Designing a nanobody against a DUF86 domain-containing protein

The target is a DUF86 domain-containing protein from Alicyclobacillaceae: MFITDQHRTQIRRFLEVMEGQSQILCTIKEHTPDEFQTQPVLQAAAERALHIALECLTDIGNIIIDALVMRDAASYEDIFLILTEEGVFEKEFAEHFVKAVRFRKTLVHDYLDLTHEHVFRVVQEHAEDFATVKTSIAKYVQLT

The starting nanobody, numbered sequentially along its chain, is: EVQLVESGGGLVQAGGSLRLSCVASGITLENGVLAWYRQPPGNERDWVATILDSLTDYADSVKGRFTVSRDNAKNTLYLQMNSLEPEDTATYYCWDLKFNIWGQGTLVTVSS

The predicted pose of the binder on its target:
């Protein structure tokens, strides 16, 4: 039970995609609420970037859980919680970031309740957190 | 290295047309969020238009007169400017959202 170089190669690819989405979110964060509310292209970009970044986290989590034969995840949120139990993320960071992980359900499943104000709030609160997620995962799987 | 290079600016009479180009190198414009901004002499930089795939947005001052588009094969962003007015006089910049980078600008002067 260990992380192989093949696993690291796959994880690196997902982390590169996640970093690209983080850059997009951080740039969107620099806009005012009024700019975001009046520009549908920015709104679409934020939703797409959040969705892709969270999916990358999920895919990486599944690789790690499978490779190390961890407990079965009950949900997308549980994938993040398993990684936190394993020590991939610091507890205080995980308690903060789980709110972004939970937002995936709203973004994908409960999209009728989705507002652009809520999307922008998630961007403001979590855009920079994906860099921490990347660093934590890279350290855990020894990508240097 | 990532670069954006604008071209196509110049002097044009009111009512005329120009097409601006922004060629990207070091990045692929396909699936990117790209925008045009302009800075009138002595003023702040103003948003003009944004494009993501087929989705476009325009500032109210240019709606119906300007069209943003992209040619992915040429890795080039365009701004077609019609019915130009003296108020359109500015240095025009392209901008990439992901890398938050600007081109060096191309000057458009609209004479009355």
């Amino acid at each position: 039970m260990f992380i192989t170089d093949q696993h690291r190669t796959q994880i690196r690819r997902f982390l590169e995609v996640m970093e690209g989405q983080s850059q997009i979110l951080c740039t969107i964060k620099e806009h005012t609420p009024d700019e975001f509310q009046t520009q549908p292209v920015l709104q679409a970009a934020a939703e797409r970037a959040l969705h892709i970044a969270l999916e990358c986290l999920t895919d990486i989590g599944n690789i790690i859980i499978d490779a190390l034969v961890m407990r079965d995840a009950a949900s997308y949120e549980d994938i993040f919680l398993i990684l936190t139990e394993e020590g991939v993320f610091e507890k205080e960071f995980a308690e903060h970031f789980v709110k972004a992980v939970r937002f995936r359900k709203t973004l994908v499943h409960d999209y009728l309740d989705l507002t652009h104000e809520h999307v922008f709030r998630v961007v403001q609160e979590h855009a920079e957190d994906f860099a921490t997620v990347k660093t934590s995962i890279a350290k855990y799987v020894q990508l240097t | 290295e990532v670069q954006l290079v604008e071209s196509g600016g110049g002097l044009v009479q009111a009512g005329g047309s120009l097409r601006l180009s922004c060629v990207a190198s070091g990045i692929t414009l396909e699936n990117g969020v790209l925008a045009w901004y302009r800075q009138p002499p002595g003023n702040e930089r103003d948003w003009v238009a944004t494009i993501l795939d087929s989705l476009t947005d325009y500032a109210d001052s240019v709606k119906g007169r300007f069209t943003v588009s992209r040619d992915n094969a040429k890795n080039t962003l365009y701004l077609q400017m019609n019915s130009l007015e003296p108020e359109d006089t500015a240095t025009y910049y392209c901008w990439d959202l992901k890398f938050n980078i600007w081109g060096q600008g191309t000057l458009v002067t609209v004479s009355s």

Every structure and change in binding described here is predicted by a computational model, not measured.

1. What does p.Leu97Met do in the binder's CDR3? Result: Predicted binding is improved, and this design becomes the parent for the next trial. Like leucine, methionine lies against Ile24, Thr27 and Ile28 on a target helix, although the backbone hydrogen bond to Thr27 is lost. Binder Asn100 also lets go of target Thr27 and Glu30, while binder Val33 gains contact with target Ala45. The flexible, nonpolar side chain may help the neighbouring loops settle.

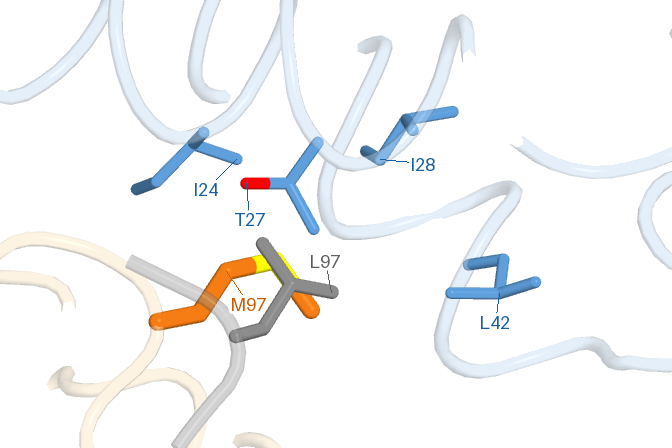
The p.Leu97Met edit beside target Ile24, Thr27, Ile28 and Leu42, with the old side chain gray, the new one orange and target residues blue. Only one of the repeated predictions is pictured each time, with dashes for its possible hydrogen bonds; only those that persist from model to model count as bonds in the text.

2. How does p.Asp57Trp fare in CDR2? Result: The edit is predicted to diminish binding greatly and is dropped. Aspartate touches target Gln39 and Val41 and hydrogen-bonds to the Val41 backbone. Tryptophan meets Val41 and Ala44 without that bond, and the binder shifts. Despite some new contacts, binder Asn31 loses its backbone hydrogen bond to target Arg48, and framework Trp47 leaves target Gln39. In this parent, the large ring apparently cannot fit without displacing the binder.

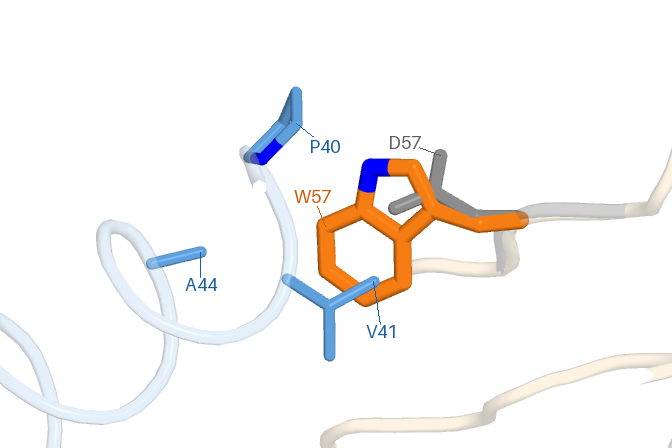
The p.Asp57Trp edit near target Pro40, Val41 and Ala44, with the old binder laid onto the new pose.

3. What follows from p.Leu55Trp, also in CDR2? Result: Predicted binding is reduced, so Leu55 stays. Leucine only grazes target Pro40, Val41 and Ala44, whereas tryptophan rests against them. However, binder Asp57 loses its hydrogen bond to target Val41, and binder Asn31 its bond to Arg48. The added nonpolar contact seems not to repay those losses.

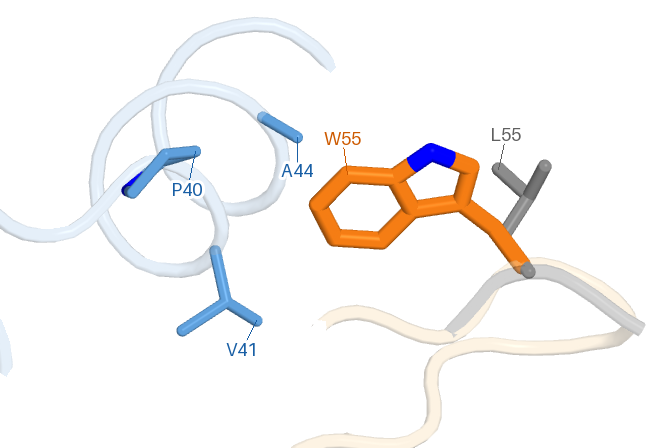
The p.Leu55Trp edit beside target Pro40, Val41 and Ala44, with the old binder overlaid on the new pose.

4. What is the effect of p.Asp57Glu in CDR2? Result: Predicted binding falls sharply, and the parent stands. Glutamate keeps the charge but is one carbon longer. It merely brushes target Pro40 and Val41, without aspartate's hydrogen bond, and the binder's Asn31 and Trp47 lose hold of target Arg48 and Gln39. Aspartate's contribution here probably depends on its exact reach.

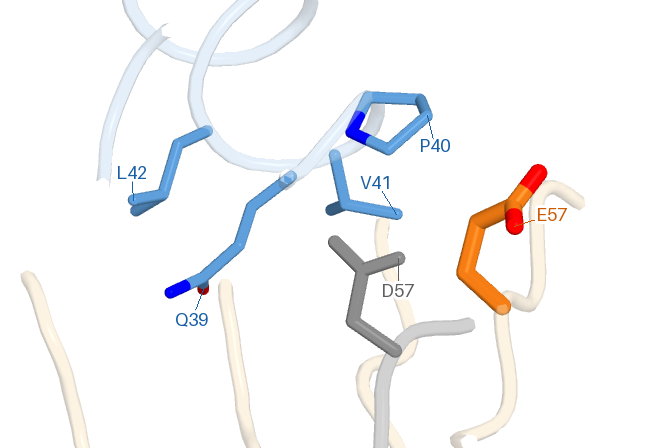
The p.Asp57Glu edit with target Gln39, Pro40, Val41 and Leu42.

5. How do p.Leu55His and p.Asp57Asn in CDR2 combine with p.Asn100His in CDR3? Result: Together they are predicted to diminish binding severely, and none is kept. In the parent, binder Leu55 and Asp57 sit by target Val41, and Asn100 touches target Gln23. The model cannot place the variant reliably, so its contacts are unknown and no single edit can be blamed.

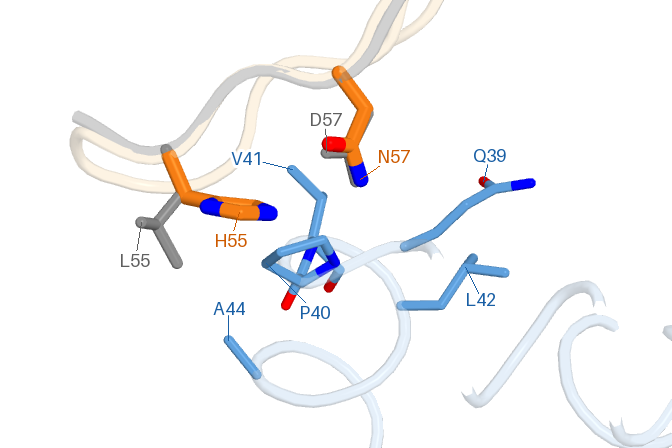
The p.Asp57Asn and p.Leu55His edits near target Gln39, Pro40, Val41 and Ala44, with the variant laid onto the earlier design's pose.

6. What happens with p.Asp57Pro in CDR2 and p.Lys98Thr in CDR3? Result: Predicted binding is greatly reduced, and both are discarded. No dependable binding arrangement emerges. Proline constrains the backbone and cannot copy aspartate's side-chain hydrogen bonding, while threonine lacks the long stem that lysine can lay against target Gly20 and Ile24. Either change could be responsible.

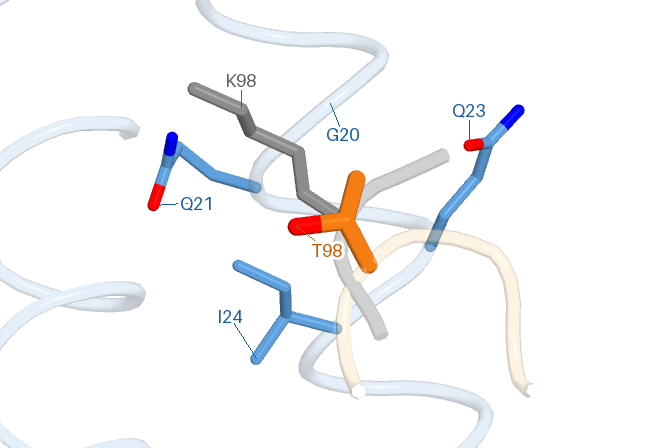
The p.Lys98Thr edit beside target Gly20, Gln21, Gln23 and Ile24.

7. What does p.Ile51His do in CDR2? Result: It is predicted to boost binding, and His51 enters the parent. Both residues make only glancing contact with target Val41, and the rest of the interface is unchanged. The contacts do not explain the gain.

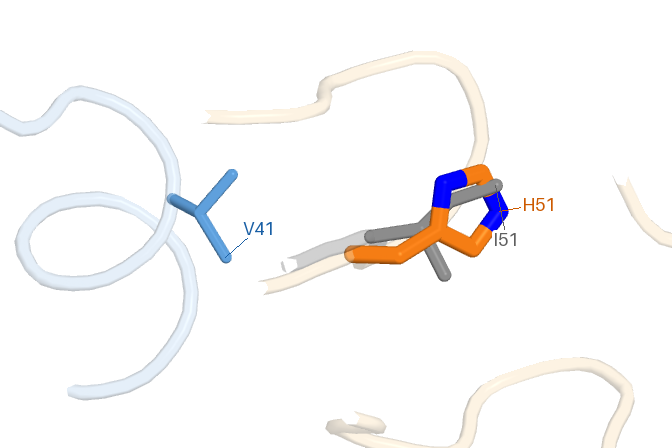
The p.Ile51His edit near target Val41.

8. How does the binder respond to p.Gly32Gln, p.Leu55Ile and p.Lys98His, one in each CDR? Result: Predicted binding drops steeply, and the parent is retained. Binder Gly32 lies just within reach of target Arg48, Leu55 skims the patch around Val41, and Lys98 rests on Gly20 and Ile24. The variant's position on the target is too uncertain to show which edit does the harm.

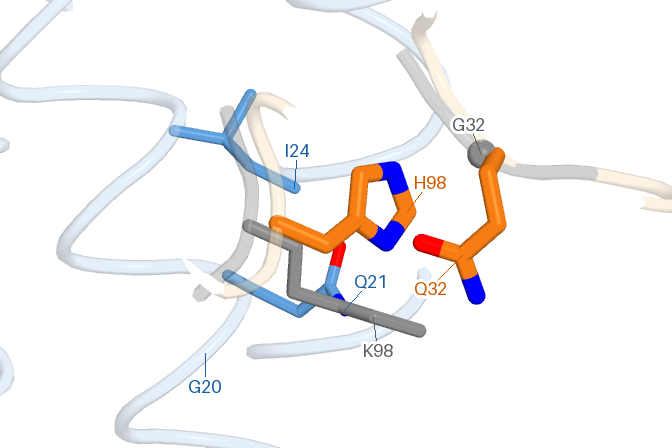
The p.Lys98His and p.Gly32Gln edits, shown with target Gly20, Gln21 and Ile24.

9. What does p.Asp57Trp do now that the parent carries His51? Result: Predicted binding is again greatly reduced, so Asp57 remains. The ring rests only on target Ala44, giving up aspartate's contacts with Gln39 and Val41. The binder shifts, and its Trp47 again leaves target Gln39. Histidine at 51 evidently does not help accommodate the ring.

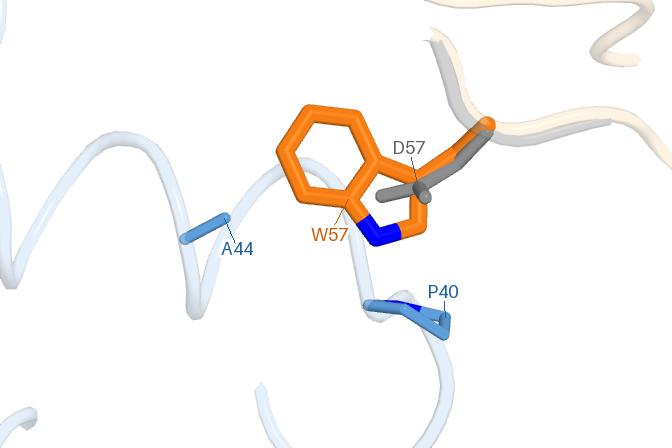
The p.Asp57Trp edit near target Pro40 and Ala44, with the old binder superimposed on the new pose.

10. What comes of p.Asp53Trp in CDR2? Result: This edit is predicted to diminish binding markedly and is set aside. Aspartate forms a salt bridge with the positively charged target Arg48. Tryptophan still lies against that arginine but has no charge to pair with it. Since the other contacts hold, the lost salt bridge is the likely cause.

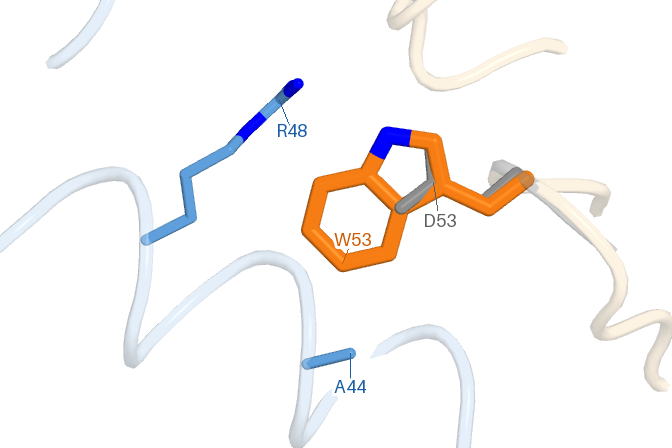
The p.Asp53Trp edit beside target Ala44 and Arg48.

11. How does p.Val33Ile fare in CDR1? Result: Predicted binding is reduced, and the parent keeps valine. Isoleucine, one carbon larger, retains the contact with target Ala45 and also reaches Ile24, while binder Asn100 loses touch with target Gln23. The extra bulk may fit awkwardly among this parent's side chains, though the contacts give no clear explanation.

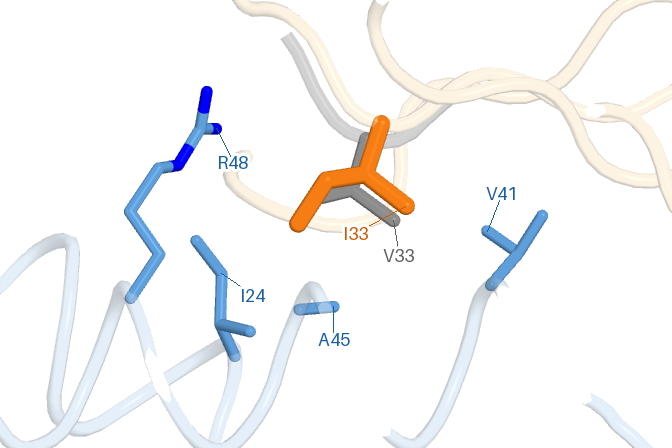
The p.Val33Ile edit among target Ile24, Val41, Ala45 and Arg48.

12. What is the effect of p.Asp57Phe in CDR2? Result: A large loss of binding is predicted, and the edit is dropped. Phenylalanine hardly reaches target Ala44 and cannot replace aspartate's hydrogen bond to Val41. The binder moves, gaining a hydrogen bond from framework Tyr37 to target Gln39 but losing the one from Asn31 to target Arg48. As with tryptophan, this parent seems unable to seat the ring in place.

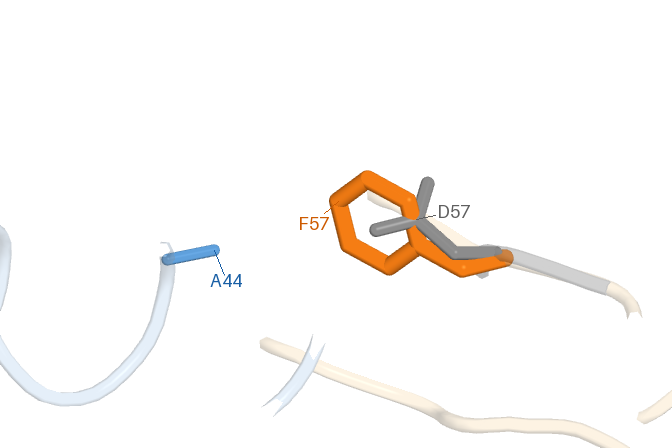
The p.Asp57Phe edit near target Ala44, with the old binder laid onto the new pose.

13. What follows from p.His51Arg in CDR2? Result: The edit is predicted to diminish binding, so histidine stays. Arginine is longer and positively charged, yet it too only skims target Val41. No other contact changes, which leaves the difference unexplained.

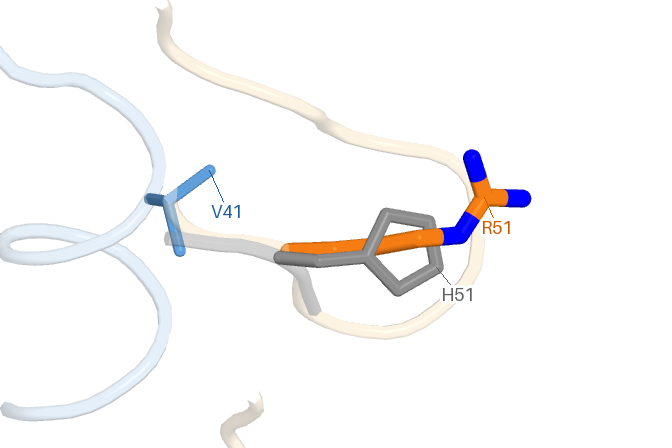
The p.His51Arg edit near target Val41.

14. How do p.Gly32Phe in CDR1 and p.Asp53Tyr in CDR2 act together? Result: Predicted binding is far weaker, and neither is kept. The model finds no trustworthy placement for this variant. Both edits put rings near target Arg48, and tyrosine removes the charge needed for the salt bridge. That agrees with trial 10, but crowding at position 32 could also contribute.

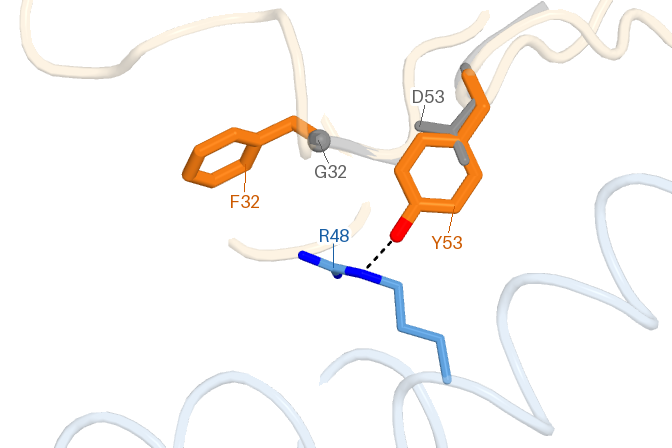
The p.Asp53Tyr and p.Gly32Phe edits around target Arg48.

15. What does p.Thr56Ile do in CDR2? Result: Predicted binding is strongly reduced, and the parent stands. Threonine just brushes target Val41, and isoleucine makes no consistent contact. The binder's Tyr37 and Trp95 gain contacts, but its Asn31, Val33 and Trp47 lose theirs with target Arg48, Ala45 and Gln39. Threonine's hydroxyl may help shape the loop, which would make the effect indirect.

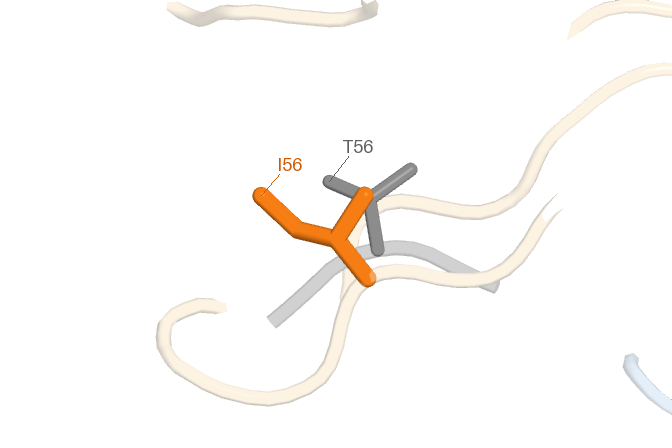
The p.Thr56Ile edit, with the old binder laid onto the new pose and no target residue close enough to draw.

16. What happens when p.Val33Ile, p.Thr50Gly and p.Met97Leu are made across the CDRs? Result: The combination is predicted to boost binding, and all three enter the parent. Binder Ile33 spans target Ile24 and Ala45. Binder Leu97 lies on target Ile24 and Thr27 as methionine did, adding Ile28 and the backbone hydrogen bond to Thr27. Gly50 largely gives up threonine's contact with target Val41, while binder Leu55 now rests on that valine and Asp57 on Pro40. Ile33 and Leu97 each fared worse in earlier comparisons, so the space opened by glycine may let them fit better, but no trial isolates that edit.

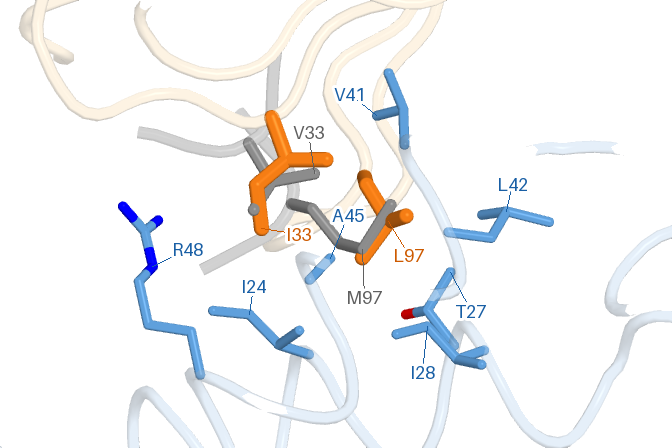
The p.Met97Leu and p.Val33Ile edits with target Ile24, Thr27, Ile28, Val41, Ala45 and Arg48.

17. How do p.His51Ile and p.Asp57Trp fare together in CDR2? Result: Predicted binding is improved, and both are carried forward. Position 51 still only grazes target Val41. Tryptophan gives up aspartate's hydrogen bond but covers target Pro40, Val41 and Ala44, as binder Leu55 withdraws from Pro40 and Val41. In the framework, Tyr37 gains a hydrogen bond to target Gln39, and Trp47 reaches Pro40. Trial 2 also paired Ile51 with Trp57, so the different outcome points to the edits of trial 16. Gly50 plausibly leaves room for the ring to settle on this nonpolar patch.

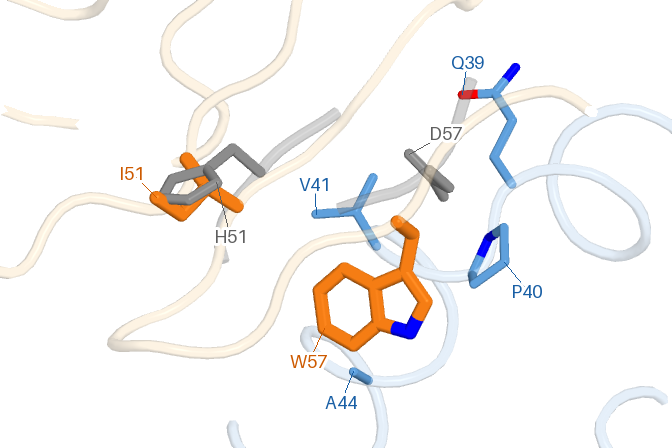
The p.Asp57Trp and p.His51Ile edits beside target Gln39, Pro40, Val41 and Ala44.

18. What comes of p.Leu97Asn in CDR3? Result: It is predicted to diminish binding greatly, so leucine stays. Leucine lies against target Ile24, Thr27 and Ile28, whereas the asparagine variant cannot be placed with any certainty. A polar amide is probably a poor match for this largely hydrophobic surface, which accepts both leucine and methionine.

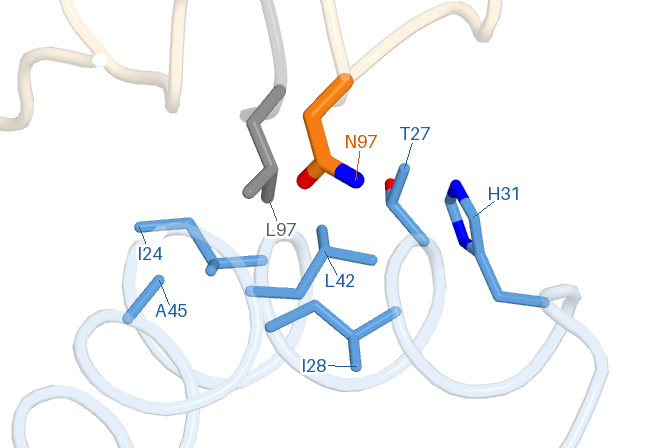
The p.Leu97Asn edit among target Ile24, Thr27, Ile28, His31, Leu42 and Ala45.

The best design overall comes from trial 17 and differs from the start by p.Val33Ile, p.Thr50Gly and p.Asp57Trp. Its predicted binding is greatly improved, and its interface is modelled with confidence. Its sequence is: EVQLVESGGGLVQAGGSLRLSCVASGITLENGILAWYRQPPGNERDWVAGILDSLTWYADSVKGRFTVSRDNAKNTLYLQMNSLEPEDTATYYCWDLKFNIWGQGTLVTVSS

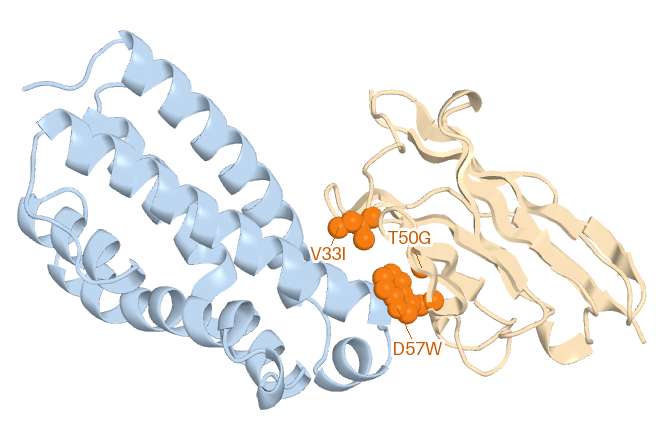
The final complex, with the target pale blue, the binder pale orange and the side chains that differ from the start as orange spheres.

What does this target want from a binder? The predictions favor covering two nonpolar helical patches, with polar partners at their edges. The patch at target Ile24, Thr27 and Ile28 suits hydrophobic leucine or methionine at binder position 97. Around it, binder Trp95 meets target Thr27, His31 and Leu42, Lys98 lies along Gly20, Gln23 and Ile24, and Asn100 hydrogen-bonds to Glu30. The patch at target Pro40, Val41, Ala44 and Ala45 takes the binder's Trp47, Leu52 and Trp57, with Ile33 bridging the two patches. At the edges, target Arg48 favors the negative charge of binder Asp53, and target Gln39 hydrogen-bonds to binder Tyr37.

Larger side chains depend on their neighbours. Trp57 is favored only in the design that also has Ile33, Gly50 and Leu97; in the parents with Thr50, short, hydrogen-bonding aspartate beats every replacement tried. The predictions argue against asparagine at 97, an aromatic ring at 53, isoleucine at 56, arginine at 51, and extra bulk at 33 or 55 introduced alone.